Biochemist: The target is D-beta-hydroxybutyrate dehydrogenase from Pseudomonadota, possibly just one domain of it: MYKRQKSAYVAAKHALLGLSKVLAKEGAAHNVRSHVVCPGFVRTPLVDKQIPEQAKELGISEEDVVKKVMLGGTVDGVFTTVEDVAETVRFLASFPSAALTGQSFVVSHGWFMQ

The starting binder is a 115-residue nanobody: QVQLQESGGGLVQAGGSLRLSCAVSGISVSNLIMYWYRQAPGKQRELVAIIFFDGSENYADSAKGRFTISRDNTKNTVYLQMDNLKPEDTAVYYCNALRGFDQYWGQGTQVTVSS

A model of the two together, with the target as the first chain:
Amino acid sequence: MYKRQKSAYVAAKHALLGLSKVLAKEGAAHNVRSHVVCPGFVRTPLVDKQIPEQAKELGISEEDVVKKVMLGGTVDGVFTTVEDVAETVRFLASFPSAALTGQSFVVSHGWFMQ
Amino acid sequence: QVQLQESGGGLVQAGGSLRLSCAVSGISVSNLIMYWYRQAPGKQRELVAIIFFDGSENYADSAKGRFTISRDNTKNTVYLQMDNLKPEDTAVYYCNALRGFDQYWGQGTQVTVSS
Repeated sequence: MYKRQKSAYVAAKHALLGLSKVLAKEGAAHNVRSHVVCPGFVRTPLVDKQIPEQAKELGISEEDVVKKVMLGGTVDGVFTTVEDVAETVRFLASFPSAALTGQSFVVSHGWFMQ
Repeated sequence: QVQLQESGGGLVQAGGSLRLSCAVSGISVSNLIMYWYRQAPGKQRELVAIIFFDGSENYADSAKGRFTISRDNTKNTVYLQMDNLKPEDTAVYYCNALRGFDQYWGQGTQVTVSS
């Protein structure tokens, strides 16, 4: 048994997935759809603060933190933007039928492929 | 269900060598950044080595020239080859994987270097 970073974040993420599925199932009779959107690495002030901290900890340049640590798993080396997430939400909210409900969508430039 | 299991630790005389292994299950190592850390008694955990997605490597100053990180995608395993070991290398060695915001840690393997 390994010691994992335990966090309320992981527990909350699982709870959100479960809640969304219940909402999709219960909401169907009321023409309500529910989804979860899972952004990838989004450039935020918190991420900006982490760049110099990780560079110091890892003994590498700030450019290499961004290229190799933060974006290295993406297929194209690009941060997910708030606009990417907003467009995904708009697409899901405006989808013209009930066929799409109860799903999770990863918006990550290919970082988290299933 | 990503799991990391270290092995290969033990007792070795100063100047000797050990190879640590970190077997990864639940994900391909090619999709992870893999780290080796160590923690000596009473000290904070410290970085030893990194292998990035593209296979490039980085080392702490204490490890440069003596330790080598490597990855075998067919065995889904990361290694730390430790040569010319010194008593100050005595520690529990941990492998660590990063996938997005998720970190995964192994249980650690004890390395003891006698003088």

Where do they meet?

Structural biologist: Every structure and binding effect we discuss is computed, not measured. Numbering is sequential along each chain, with no antibody scheme. The binder's Tyr35 in CDR1, framework Leu47 and Ile50 in CDR2 gather around target Leu58, on a helix. Also in CDR2, Phe52 lies against target Ile60, Lys68 and Val69, while Phe53 covers the target's loop residues Gly72 and Gly73. From CDR3, Phe101 reaches target Phe41.

Biochemist: Would you keep or drop a binder variant with Asn31 to Arg, Phe53 to Met and Phe101 to Leu?

Structural biologist: Either way; predicted binding hardly moves, so the parent sequence, our best so far, stays. In a shifted pose, Met53 covers the same target glycines as Phe53. Arg31 grazes target Gly110 and Trp111, where Asn31 had no steady partner, while position 101 trades packing on target Phe41 for a faint touch on Trp111.

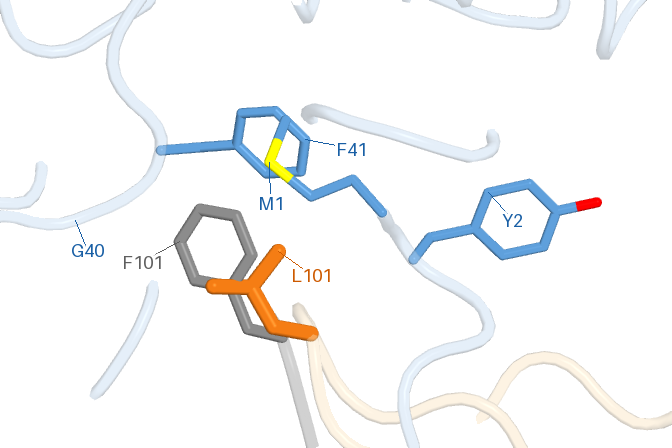
Phe101 to Leu near target Tyr2, Gly40 and Phe41, with the old side chain gray, the new one orange and target residues blue. Each close-up shows one of several predicted models, with close polar atoms joined by dashes; the text goes by what most predictions agree on, which may be fewer bonds.

Biochemist: Is Ile50 to Phe with Asn58 to Asp likely to strengthen binding?

Structural biologist: No, it is predicted to weaken it greatly. In the parent sequence, Ile50 rests on target Leu58, and binder Asn58 hydrogen-bonds to that leucine's backbone. The variant has no reliable pose, but a ring may crowd this spot, and aspartate lacks asparagine's hydrogen-bond donor.

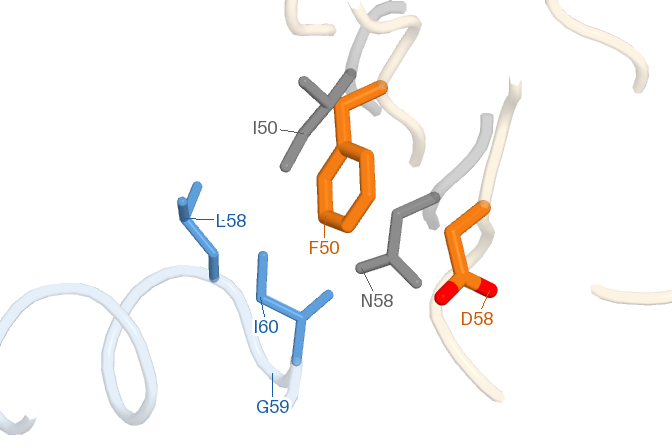
Ile50 to Phe and Asn58 to Asp beside target Leu58, Gly59 and Ile60.

Biochemist: What do you expect from Phe52 to Met with Phe53 to Leu, relative to the parent sequence?

Structural biologist: Binding is likely much impaired. The two rings cover target Ile60, Lys68, Val69 and the glycine pair, and their replacements cannot be placed with confidence. Both are still hydrophobic, so shape may matter here too.

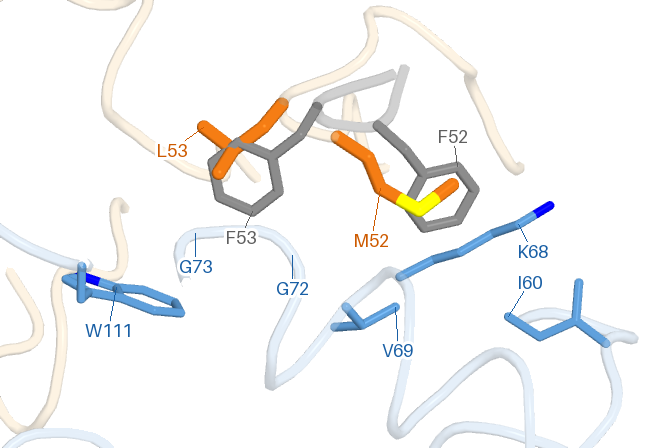
Phe52 to Met and Phe53 to Leu near target Ile60, Lys68, Val69, Gly72 and Gly73.

Biochemist: Keep or drop Tyr35 to Lys, Phe52 to Ser, Ser56 to Thr and Tyr104 to Leu?

Structural biologist: Drop it; modelled binding suffers, and the pose is uncertain. Lysine and serine are plausibly poor substitutes for rings against target Leu58 and Ile60. The hydrogen bond from binder Ser56 to target Lys68 may also be disturbed.

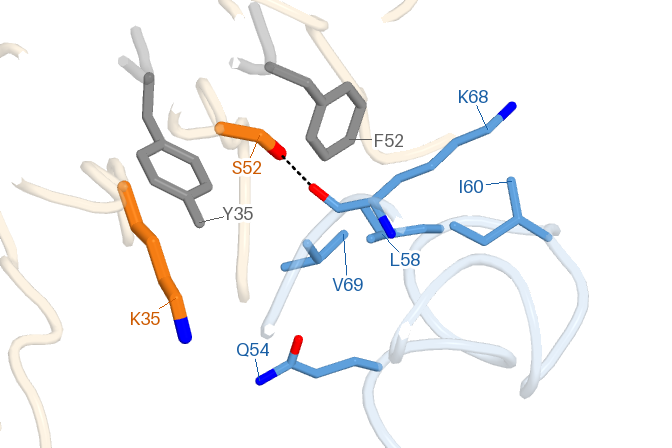
Phe52 to Ser and Tyr35 to Lys with target Leu58, Ile60, Lys68 and Val69.

Biochemist: Should Ile50 to Phe with Gly100 to Asn strengthen binding?

Structural biologist: No, the prediction is weaker binding, with no trustworthy pose. Gly100 in CDR3 only brushes target Phe41 and Trp111. Both variants carrying Phe50 lose ground, which suggests the ring fits badly by target Leu58, though neither isolates it.

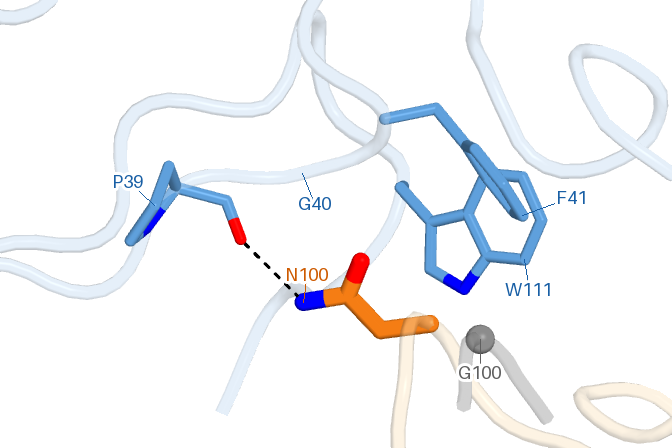
Gly100 to Asn near target Pro39, Gly40, Phe41 and Trp111.

Biochemist: Give me the expected outcome of Phe52 to Leu, Arg99 to Leu, Gln103 to Trp and Tyr104 to Gln.

Structural biologist: Likely impaired relative to the parent sequence. The three original CDR3 residues only skim the target, whereas Phe52 is well packed. That makes the lost ring a suspect, but the new contacts are unresolved.

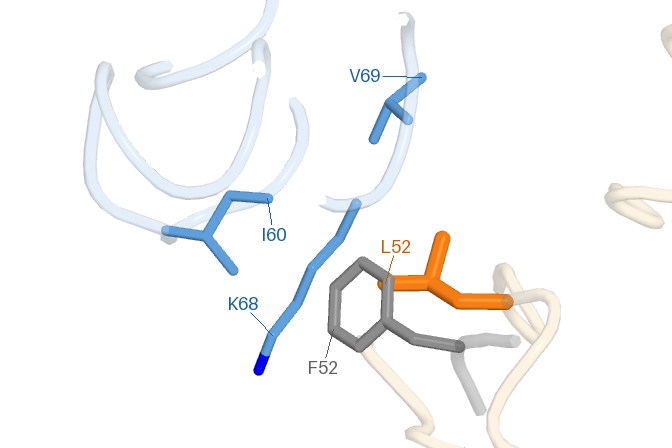
Phe52 to Leu beside target Ile60, Lys68 and Val69.

Biochemist: Would you keep Ile50 to Met, Phe52 to Glu, Arg99 to Val and Gln103 to Tyr?

Structural biologist: Drop it; predicted binding suffers badly. No convincing pose emerges. Glutamate would bring a charge to where Phe52 meets target Ile60 and Val69, a cost that nearby target Lys68 may not repay.

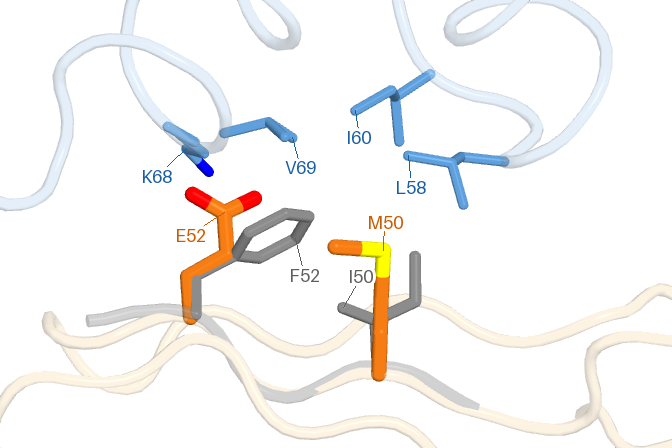
Phe52 to Glu and Ile50 to Met, overlaid on the parent pose, with target Leu58, Ile60, Lys68 and Val69.

Biochemist: Are Ile33 to Asp, Tyr35 to Trp and Phe52 to Ser likely to help?

Structural biologist: No, computed binding is far weaker. Binder Ile33 and Phe52 both lean on target Val69, so two polar replacements probably strip its hydrophobic cover. Without a dependable pose, I can't say whether Trp35 fits against target Leu58.

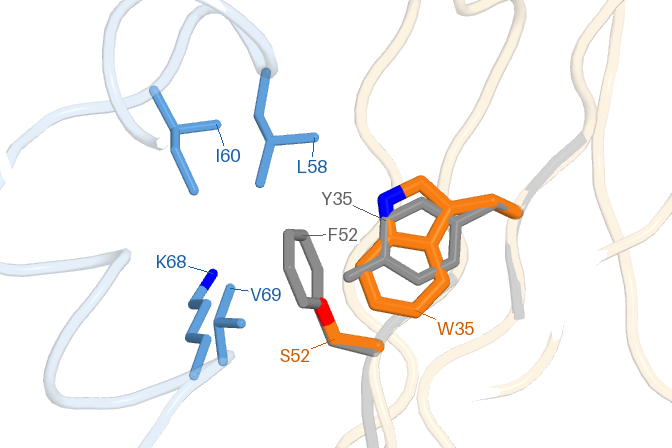
Phe52 to Ser and Tyr35 to Trp, overlaid on the parent pose, with target Leu58, Ile60, Lys68 and Val69.

Biochemist: How should Phe52 to Ile, Phe101 to Gly and Tyr104 to Ser compare with the parent sequence?

Structural biologist: Binding is expected to be impaired, and the binder's placement is unclear. Glycine leaves no side chain to meet target Phe41, and branched isoleucine may not reproduce the flat face of Phe52.

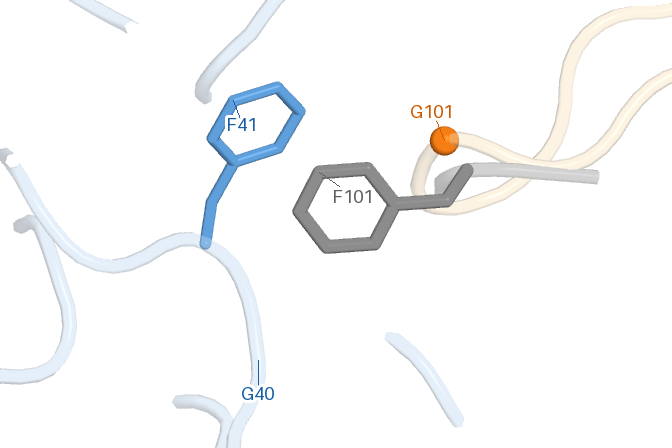
Phe101 to Gly, overlaid on the parent pose, beside target Gly40 and Phe41.

Biochemist: Keep or drop Ile33 to Val with Gln103 to Lys?

Structural biologist: Keep it; predicted binding improves, and this becomes the parent sequence. The smaller Val33 still reaches target Val69. Gln103 only grazed target Arg4, but Lys103 forms a salt bridge with target Glu57. Binder Tyr35 and Tyr37 gain hydrogen bonds to that glutamate's side chain and backbone respectively, and Phe53 adds packing on target Val69. The polar network plausibly explains the gain, though the edits aren't separated.

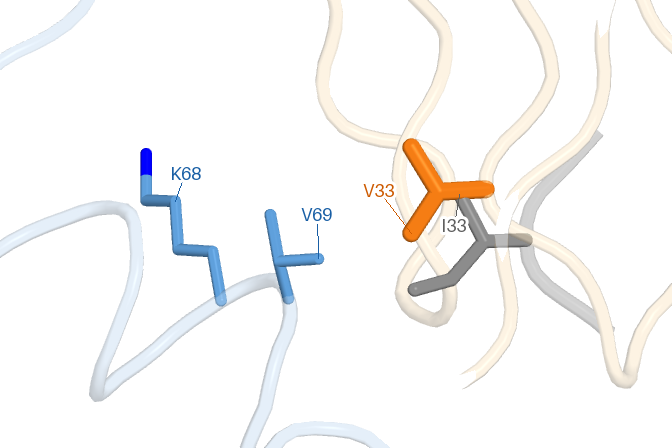
Ile33 to Val beside target Lys68 and Val69.

Biochemist: Is stronger binding likely with Phe52 to Gln, Phe53 to His, Leu98 to Glu and Arg99 to Met?

Structural biologist: No, it is predicted to be much weaker, with no settled pose. In the parent sequence, Leu98 lies against target Gln54 and Val69, and Arg99 hydrogen-bonds to the backbone of target Trp111. The edits remove that donor and make three hydrophobic contacts more polar, any of which could hurt.

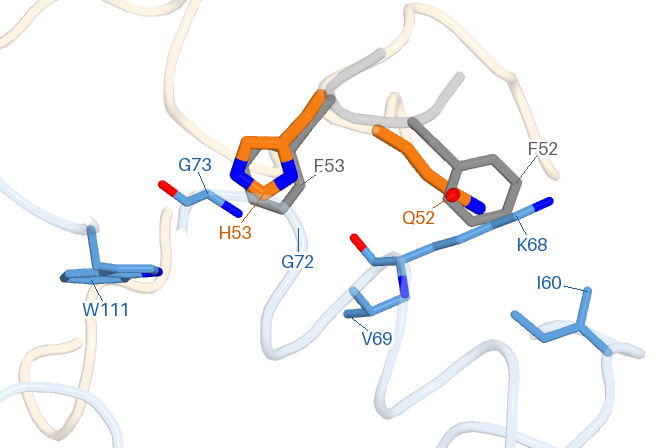
Phe52 to Gln and Phe53 to His near target Ile60, Lys68, Val69, Gly72 and Gly73.

Biochemist: What is the expectation for Tyr35 to Phe, Ile50 to Leu and Gly100 to Arg?

Structural biologist: Likely comparable to the parent sequence, which stays. The pose shifts, and in place of Gly100's backbone bond to target Gln54, Arg100 bonds to the backbone of target Pro39 and Gly40 and lies against Phe41 and Trp111. Losses may offset this: Phe35 lacks the hydroxyl that bonded target Glu57, binder Tyr37 loses its bond too, and Leu50 has no steady contact.

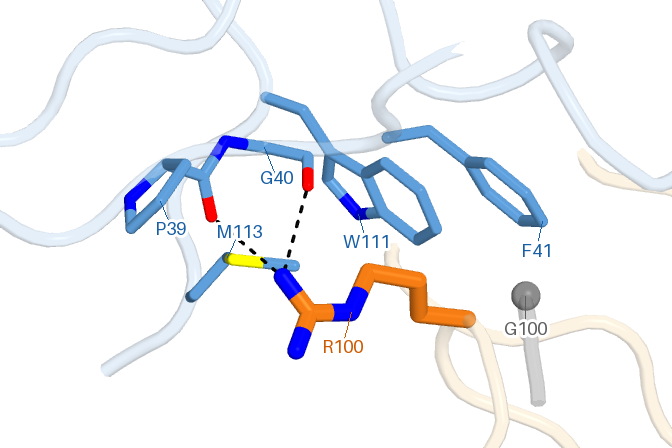
Gly100 to Arg among target Pro39, Gly40, Phe41 and Trp111.

Biochemist: Would you keep Phe52 to Leu, Asn96 to His and Gly100 to Ser?

Structural biologist: Drop it; modelled binding falls sharply. Asn96 has no steady target contact, while Gly100 bonds to target Gln54 through its backbone. Losing Phe52 or altering the CDR3 shape could be responsible, but the pose is too uncertain to tell.

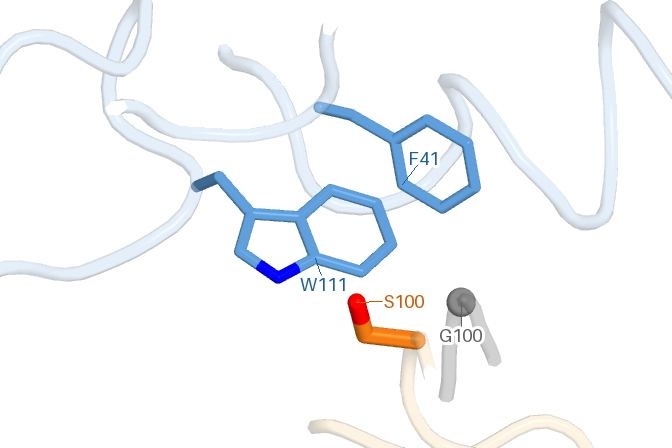
Gly100 to Ser, overlaid on the parent pose, near target Phe41 and Trp111.

Biochemist: Are Phe53 to Met, Asn58 to Lys, Gly100 to Pro and Phe101 to Leu likely to strengthen binding?

Structural biologist: No, the prediction is about neutral, so the parent sequence stands. Lys58 bonds to the backbone of target Gly59, and Pro100 and Leu101 both reach target Phe41 and Met70. However, Met53 covers less than Phe53, and binder Arg99 and Trp105 lose their packing on target Trp111 and Tyr2. These changes may cancel.

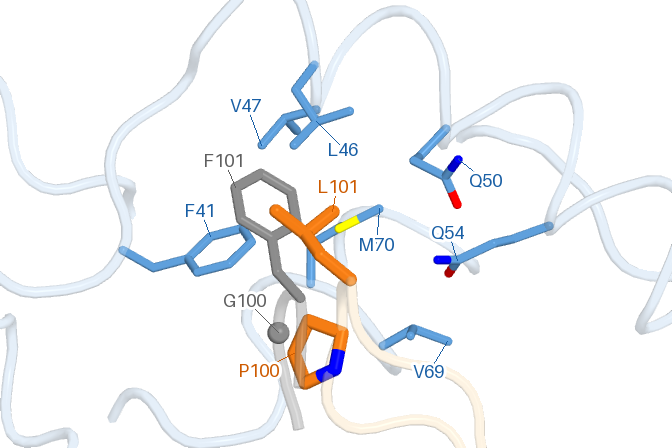
Phe101 to Leu and Gly100 to Pro among target Phe41, Leu46, Val47, Gln50, Gln54 and Met70.

Biochemist: Give me the expected outcome of Asn31 to Arg, Tyr35 to Leu, Phe53 to Met and Asn58 to Lys.

Structural biologist: Likely improved, and all four enter the parent sequence. In a shifted pose, previously idle position 31 hydrogen-bonds to the backbone of target Gly73, Gly110 and Trp111, and Lys58 to that of target Gly59. Long donor side chains seem to suit these loops. Met53 still covers the glycine pair. Leu35 gives up the bond to target Glu57, but binder Tyr37 now bonds that side chain. Gly100 loses its bond to target Gln54.

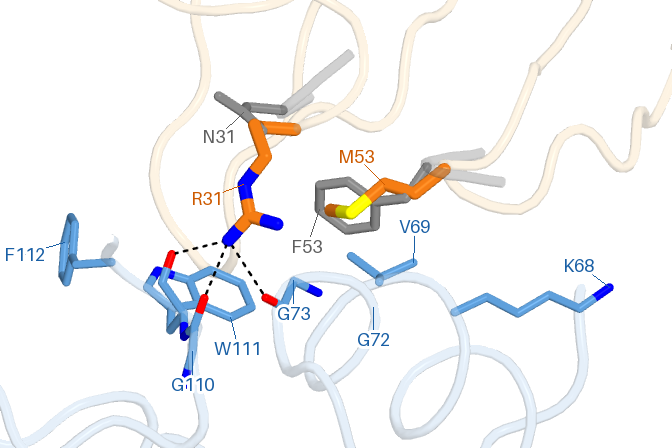
Phe53 to Met and Asn31 to Arg near target Gly72, Gly73, Gly110 and Trp111.

Biochemist: Keep or drop Ser30 to Gly, Leu32 to Tyr and Phe101 to Leu?

Structural biologist: Keep it as the parent sequence; computed binding improves. Leu101 retains the ring's contacts with target Phe41, Val47 and Gln50, adds Leu46 and Met70, and bonds through its backbone to target Tyr2. Binder Arg99 and Gly100 regain hydrogen bonds, though Arg31 loses its bond to target Gly73. Leucine may fit this hydrophobic patch better, yet it also appears in two neutral variants. Positions 30 and 32 have no steady contact before or after, but could act indirectly.

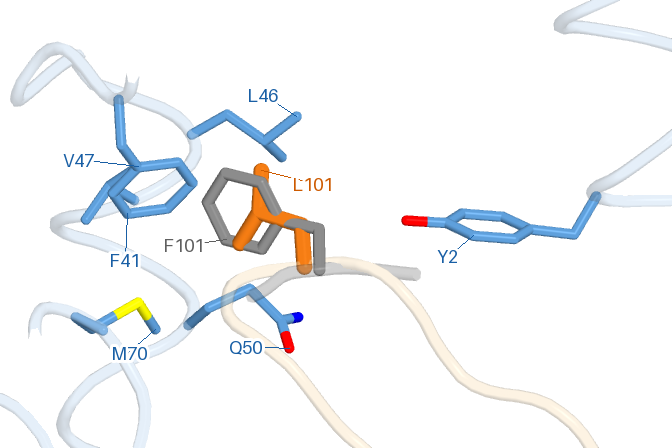
Phe101 to Leu among target Tyr2, Phe41, Leu46, Val47, Gln50 and Met70.

Biochemist: Which design is best overall?

Structural biologist: That one. It is predicted to bind far better than the start, with moderate confidence in its interface: QVQLQESGGGLVQAGGSLRLSCAVSGISVGRYVMLWYRQAPGKQRELVAIIFMDGSEKYADSAKGRFTISRDNTKNTVYLQMDNLKPEDTAVYYCNALRGLDKYWGQGTQVTVSS

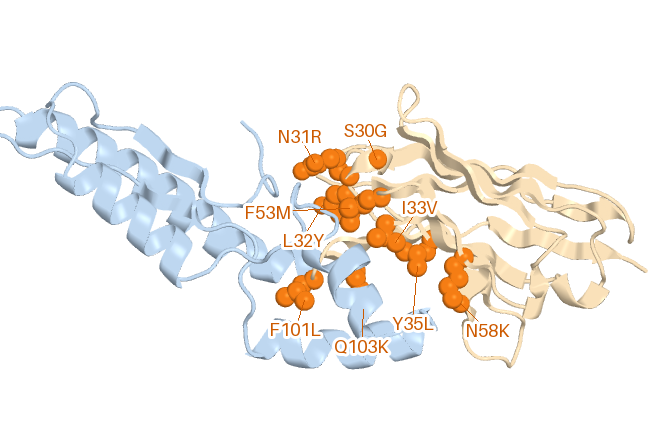
The whole final complex, with the target pale blue, the binder pale orange and side chains that differ from the start as orange spheres.

Biochemist: So what does this target want from a binder?

Structural biologist: The predictions favor two hydrophobic anchors. Binder Phe52 meets target Ile60 and Lys68, flanked by Leu47 and Ile50 on target Leu58, and by Val33 and Leu98 on target Val69. Binder Leu101 occupies the patch around target Phe41 and Met70.

Around these, they favor complementary charges and hydrogen-bond donors. Binder Lys103, Arg45 and Tyr37 engage target Glu57, binder Asp102 pairs with target Lys6, and binder Ser56 bonds to target Lys68. The binder's long Arg31, Arg99 and Lys58 reach the target's loops.

They argue against phenylalanine at binder position 50, against charges in the hydrophobic contacts, and above all against replacing Phe52. Every variant lacking that ring fares worse, although each carries other edits too, so the evidence is a consistent pattern rather than an isolated effect.